# Mutations in a nanobody designed against CusR

The target was CusR, a DNA-binding transcriptional activator from Pseudomonadota; the sequence may represent a single domain.

Target sequence: MTRGATRITLTSKEFTLLEFFLRHQGEVLPRSLIASQVWDMNFDSDTNAIDVAVKRLRAKIDNDFEPKLIQTVRGVGYMLEVPDGR

Starting nanobody (VHH, 120 residues): QVQLQESGGGLVQAGGSLRLSCAASGSSSNLLYMGWYRQAPGKEREFVAGILSGGLELYADSVKGRFTISRDNDTVYLQMNSLKPEDTAVYYCAARPRRRSRDDPNRQYWGQGTQVTVSS

Predicted structure:
């Protein structure tokens, strides 16, 4: 485990996104669902925004750490899953 | 089921410090996340600080550098320094167990809250 005692500051939106993932741990969340629940977006506005937000969150809590928490499910969306660890 | 017991709230002058504690009990042996939230009168509950299993500490921008979250087993602490009147709120502890399978509950548990009042 490489995540250690690292201090991260999240914006309100970044935490809202993380909280949504935590609320649905182990569930594959389609992009459209994330857009509507976290961003209150309609389809006019949901092109790259979700992927950018997930990239930003990963940069803070995931990219430099193992094991990865946020998984991409190609063609569908994203999932937060905590690996079975000690 | 997880039960959460907060303590450490109270009245303090601006610039002062308080340390909140939250002990988890019950089916709490594998918590993914523990965190602190606050709600001031007339406002929505907002995130303050949280800690993920593995030790990652998360902070809202408004408390960065002033508040420190820590965890010892199933007890989470919030050290609040340089308190401001704007920090006045009911502070709630939350915990979310690690889900090992689809049959496990997937929910967040809440404490009853502890009042923090910062006078000017």
């Amino acid at each position: 485990m490489t995540r250690g005692a690292t201090r991260i500051t999240l914006t309100s939106k970044e935490f809202t996104l993380l909280e949504f993932f935590l609320r649905h741990q182990g569930e594959v969340l389609p992009r459209s669902l994330i857009a509507s629940q976290v961003w209150d977006m309609n389809f006019d506005s949901d092109t790259n925004a979700i992927d950018v937000a997930v990239k930003r969150l990963r940069a803070k809590i995931d990219n430099d750490f193992e094991p990865k928490l946020i998984q991409t499910v190609r063609g569908v969306g994203y999932m937060l899953e905590v690996p079975d660890g000690r | 089921q997880v039960q959460l017991q907060e303590s450490g709230g109270g009245l303090v002058q601006a610039g002062g410090s308080l340390r909140l504690s939250c002990a988890a009990s019950g089916s709490s042996s594998n918590l993914l996340y523990m965190g602190w939230y606050r709600q001031a009168p007339g406002k929505e509950r907002e995130f303050v600080a949280g800690i993920l299993s593995g030790g990652l500490e998360l902070y809202a921008d408004s408390v960065k550098g002033r508040f420190t979250i820590s965890r010892d087993n199933d007890t989470v602490y919030l050290q609040m320094n340089s308190l401001k009147p704007e920090d006045t709120a009911v502070y709630y502890c939350a915990a979310r167990p690690r889900r090992r399978s689809r049959d496990d509950p997937n929910r967040q548990y809440w404490g009853q809250g502890t009042q923090v009042t910062v006078s000017s």

The site comprised a target strand (R7 to L10), a helical surface including F15, E19 and L22, and neighbouring loops. Numbering is sequential along each chain, rather than by an antibody scheme. All structures and binding effects were model predictions, and experiments might disagree. Each binder mutant was built on and compared with the reference, the best design to that point.

## 1. R96S

R96S was annotated as affinity-neutral in the prediction. In CDR3, arginine had rested against target L22 and R23, whereas serine made no lasting contact. Binder N106 gained contacts with target R23, H24 and E27, perhaps compensating. The reference was unchanged.

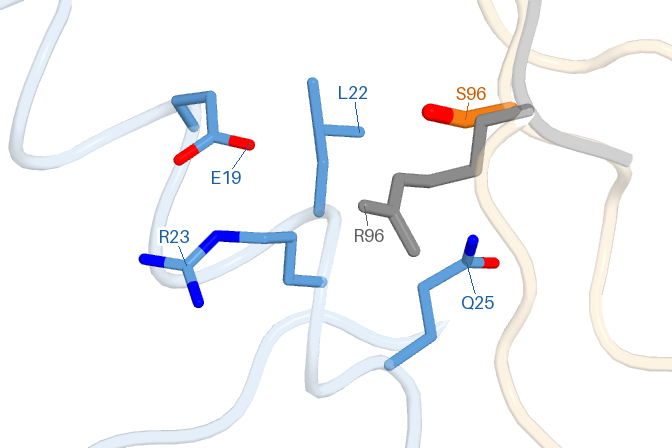
R96S near target E19, L22 and R23, with the old side chain gray, the new one orange and target residues blue. Each close-up shows one of several predicted models, with close polar atoms joined by dashes; the discussion ignores those that don't recur across predictions.

## 2. L58Y/P97G/R98P

The L58Y/P97G/R98P variant showed much poorer predicted binding. CDR2 L58 had lain against target I8 and L10. In CDR3, P97 had hydrogen-bonded through its backbone to target Q25, and R98 had contacted target V82 and D84. The mutant could not be placed reliably, leaving the cause unresolved.

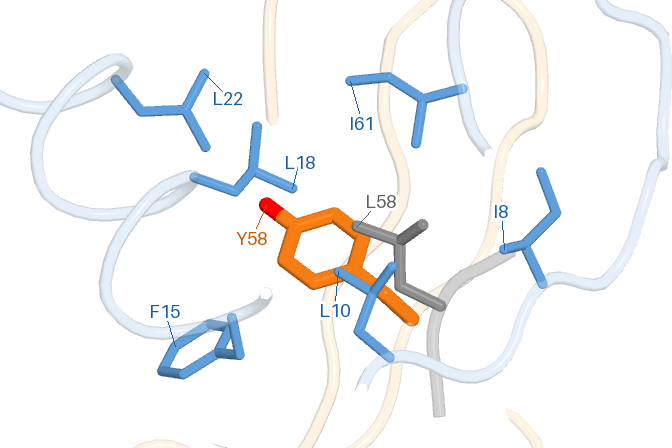
L58Y with target I8, L10, F15 and L18.

## 3. L32D/L52G/L58I

With L32D/L52G/L58I in the binder, predicted affinity fell sharply. CDR1 L32 had contacted target L22 and V82, while CDR2 L52 had grazed target L22 and L69. No dependable binding arrangement emerged. Altering these leucines together with L58 plausibly disrupted hydrophobic contact.

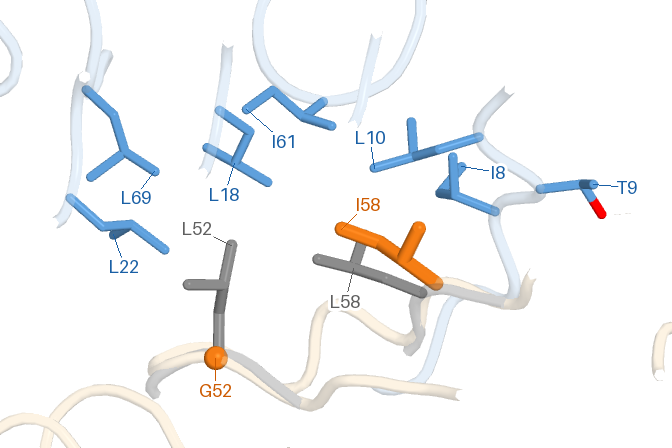
L58I and L52G, superposed on the earlier design's pose, with target I8, L10, L22 and L69.

## 4. R96Y

R96Y gave a tighter predicted binder than the reference. Tyrosine retained contact with target L22 and R23 and added packing and a hydrogen bond with target E19. A neutral ring probably suited this partly hydrophobic surface better than a positive charge beside target R23. This mutant became the reference.

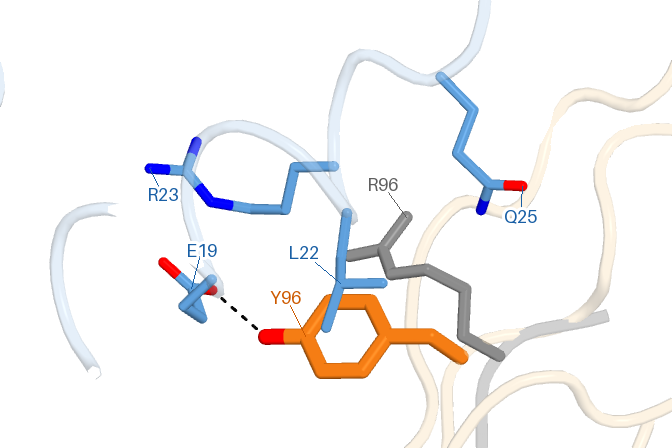
R96Y with target E19, L22 and R23.

## 5. N30R/Y33F/Y96F

Bearing N30R/Y33F/Y96F, the binder was predicted to bind more strongly. In CDR1, R30 made marginal contact with target R86, and F33 retained target F15 and L22. Binder F96 stayed against target L22 and R23 but lost the E19 hydrogen bond, which therefore appeared dispensable. Less polar rings may have suited this patch, although no mutation was isolated. All three were carried forward.

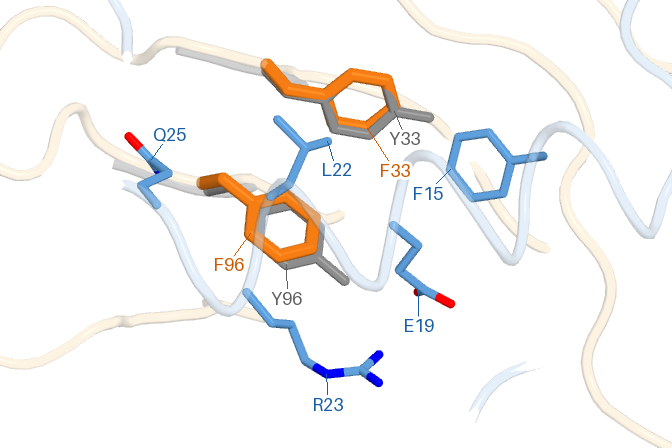
Y96F and Y33F with target F15, E19, L22 and R23.

## 6. Y59W/F96V/R98Q

Y59W/F96V/R98Q greatly impaired predicted binding. Binder Y59, at the end of CDR2, had contacted target R7 and paired with the I8 and L10 backbone. Binder F96 had covered target L22 and R23, and binder R98 had reached target V82 and R86. Without a trustworthy model of the mutant complex, the loss could not be assigned.

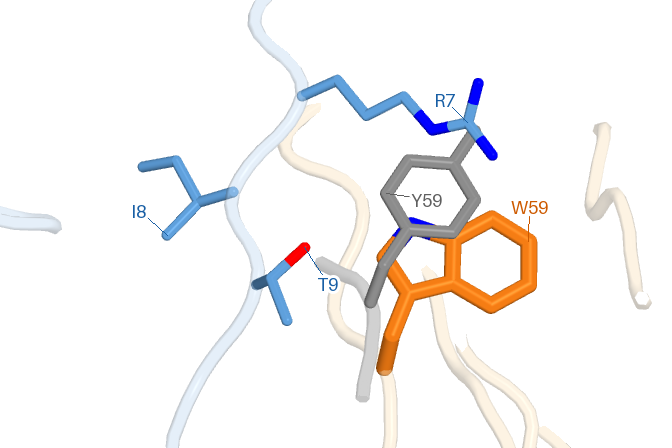
Y59W with target R7, I8 and T9.

## 7. Q108K

Q108K was annotated as affinity-reducing in the prediction. The CDR3 glutamine had only brushed target E19 and R23, whereas lysine formed a salt bridge with E19. That gain did not explain the decline, and the mutation was discarded.

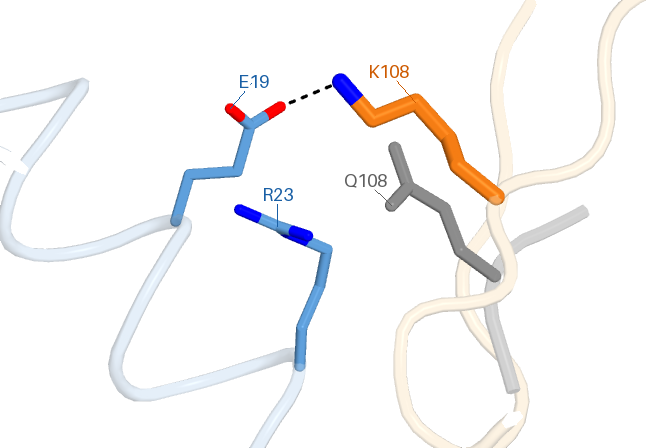
Q108K with target E19 and R23.

## 8. S53P

The S53P variant showed poorer predicted binding. The CDR2 serine had hydrogen-bonded to the backbone of target R86. Proline, which cannot donate a hydrogen bond, lost that contact and may also have constrained the loop. New polar contacts elsewhere evidently did not compensate.

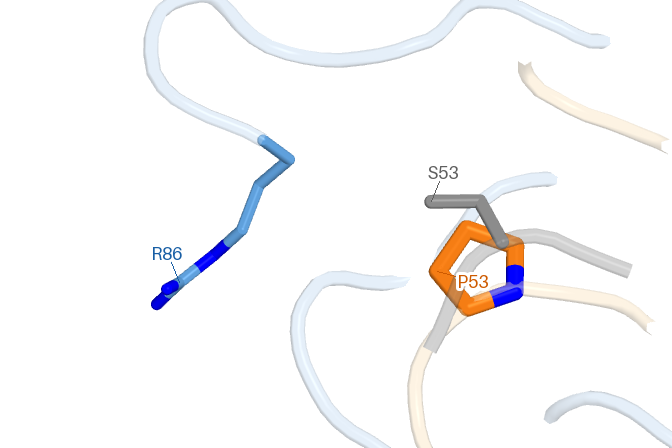
S53P with target R86.

## 9. R30Y/L56Y/R102S

When R30Y/L56Y/R102S was introduced, predicted affinity dropped steeply. In CDR2, Y56 kept leucine's contacts with target I8, I61 and F65 and hydrogen-bonded to the I61 backbone, but lost T6. Binder positions 30 and 102 (CDR3) lost faint contacts with target R86 and G26, respectively. The salt bridge from binder R99 to target E27 also disappeared, possibly contributing.

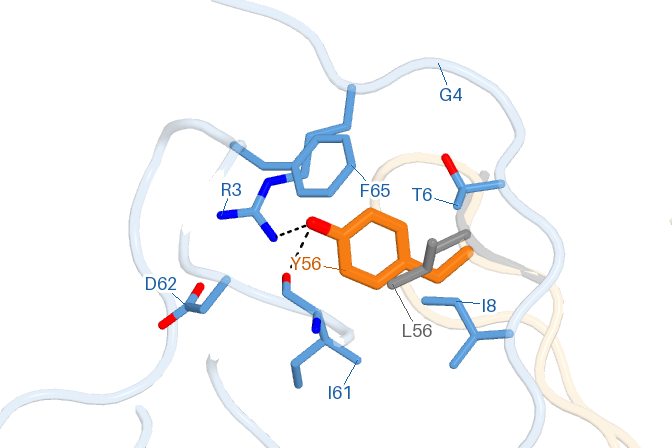
L56Y with target T6, I8, I61 and F65.

## 10. G55Q/L56Y/N106D

G55Q/L56Y/N106D gave a looser predicted binder than the reference. In CDR2, Q55 gained a backbone hydrogen bond with target T6, and Y56 behaved as before. Binder N106 had hydrogen-bonded to target R23, Q25 and E27. Aspartate bonded to target H24 instead and brought negative charge near E27, a plausible source of repulsion.

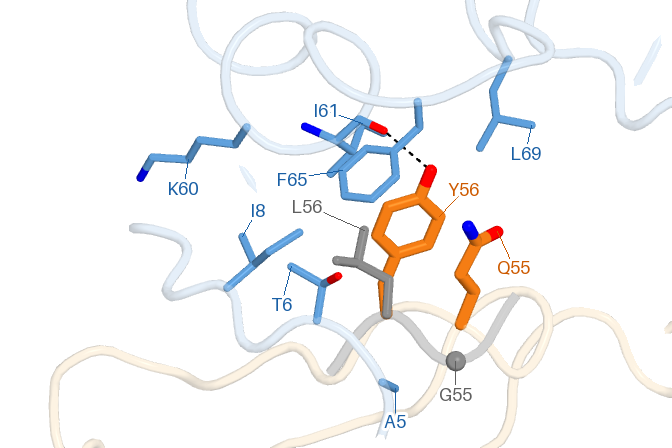
L56Y and G55Q with target T6, I8, I61 and F65.

## 11. L52M/Y59M/R102Y

Bearing L52M/Y59M/R102Y, the binder was predicted to bind less strongly. Binder M52 lost leucine's contact with target I61 and only skimmed L22 and L69, while binder Y102 no longer reached target G26. Binder M59 preserved the R7 contact and backbone pairing with the target strand. Weaker packing at position 52 was one possible cause.

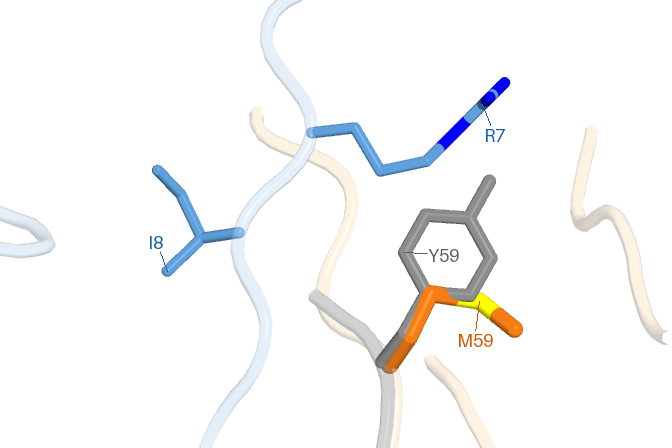
Y59M with target R7 and I8.

## 12. F33Y/S53D/R98K

F33Y/S53D/R98K severely impaired predicted binding. Binder Y33 kept target L22 but lost F15. Binder D53 and K98 both lost hydrogen bonds to the target R86 backbone, although K98 still touched V82. Binder R99 also released target Q25 and E27. These scattered losses probably acted together.

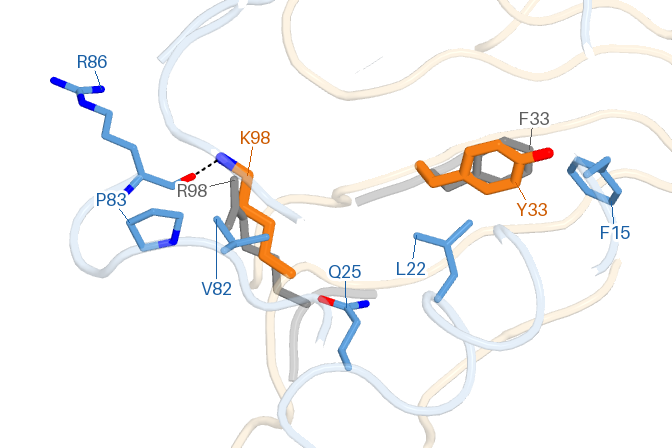
R98K and F33Y with target F15, L22, V82 and R86.

## 13. G54V/P97A/D103P

G54V/P97A/D103P was annotated as affinity-enhancing in the prediction. In CDR2, valine reached target R3 and L69 where glycine had made no persistent contact, and binder L56 regained its backbone bond with target G4. In CDR3, A97 lost the bond to target Q25, and position 103 remained out of contact. Added nonpolar packing was a plausible, though unisolated, explanation. This mutant became the reference.

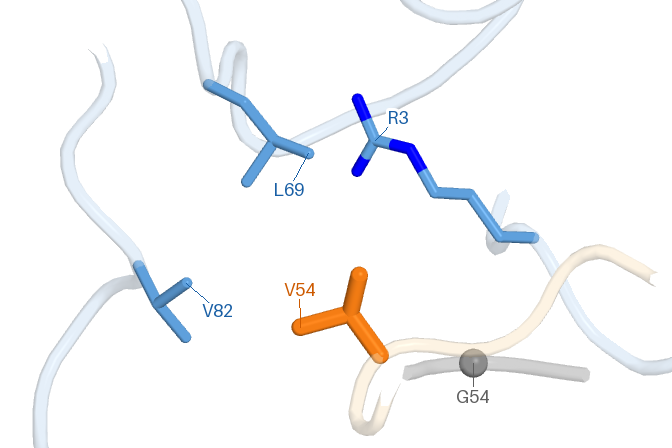
G54V with target R3, L69 and V82.

## 14. L58F/F96Y/R99T

The L58F/F96Y/R99T variant showed far poorer predicted binding. Binder F58 added target L18 and I61 to its contacts, and binder Y96 again hydrogen-bonded to target E19. However, binder T99 lost the salt bridge to target E27. Contacts from CDR2 to target G4 and L69 also disappeared, suggesting that the larger ring at 58 may have shifted the loop.

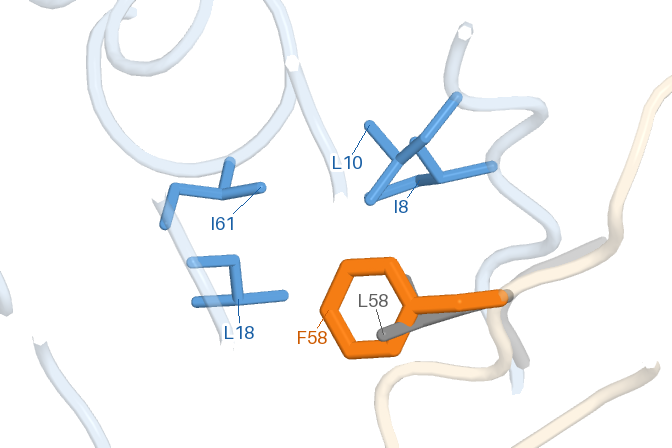
L58F with target I8, L10, L18 and I61.

## 15. R30K/L32D/L56V

With R30K/L32D/L56V in the binder, predicted affinity fell markedly. Binder K30 lost target R86, and binder D32 lost target Q25 while placing a charge against nonpolar V82. Binder V56 retained target R3 and I8 but lost T6, I61, F65 and the G4 backbone bond. Valine was probably too short for this pocket.

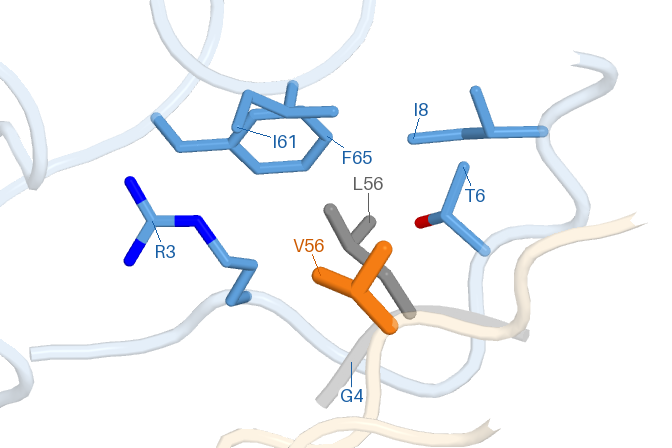
L56V with target R3, T6, I8, I61 and F65.

## 16. L58V/Y59N/R99L

L58V/Y59N/R99L gave a looser predicted binder than the reference. Binder V58 kept target L10 but lost I8. Binder N59 preserved the backbone pairing and exchanged target R7 for a hydrogen bond with T9. Binder L99 could not form the salt bridge to target E27. Both lost packing and lost charge pairing may have contributed.

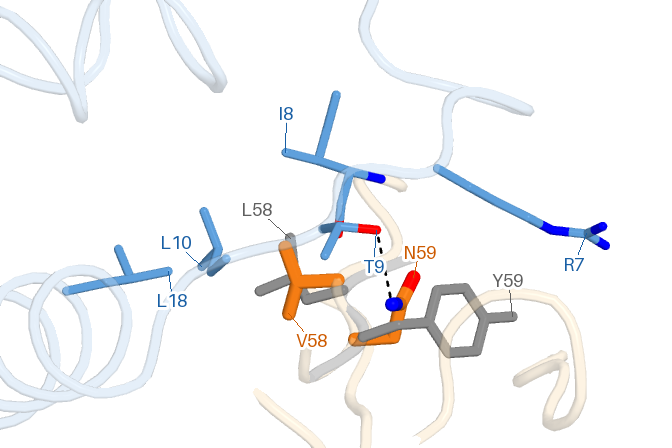
Y59N and L58V with target R7, I8, T9 and L10.

## Final design and preferences of the site

Mutant 13 was the best overall. It carried N30R/Y33F/G54V/R96F/P97A/D103P, had a confidently modelled interface and was predicted to bind far better than the starting nanobody.

Final sequence: QVQLQESGGGLVQAGGSLRLSCAASGSSSRLLFMGWYRQAPGKEREFVAGILSVGLELYADSVKGRFTISRDNDTVYLQMNSLKPEDTAVYYCAAFARRRSRPDPNRQYWGQGTQVTVSS

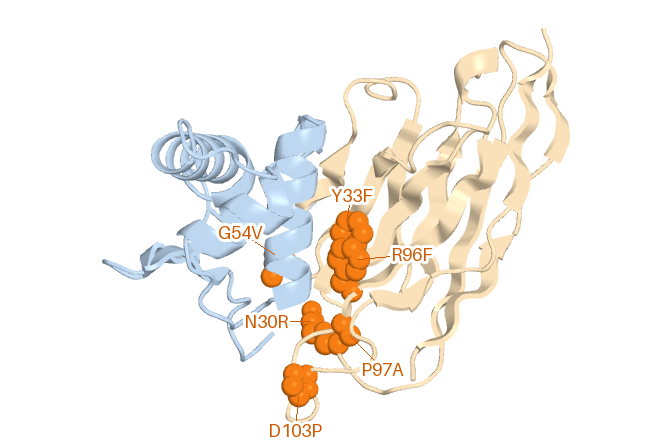
The final complex, with the target pale blue, the binder pale orange and side chains differing from the start as orange spheres.

The predictions favored backbone pairing of binder residues 56, 57 and 59 with target G4 to L10, supported by a salt bridge from binder E57 to target R7. Medium-sized aliphatic side chains suited the adjoining surface: binder V54 against target L69, L56 against I8, I61 and F65, and L58 against I8 and L10. The target helix favored aromatic rings, with binder F33, Y37 and F47 around F15 and binder F96 against E19 and L22. Target E27 was matched by binder R99 and R107.

The predictions disfavored proline at binder position 53 and lysine at 108. Mutants that replaced binder L56, L58, R98 or R99, or put aspartate at 32, 53 or 106, also fared worse, although always with accompanying mutations. An extra hydrogen bond or salt bridge did not by itself ensure better predicted binding.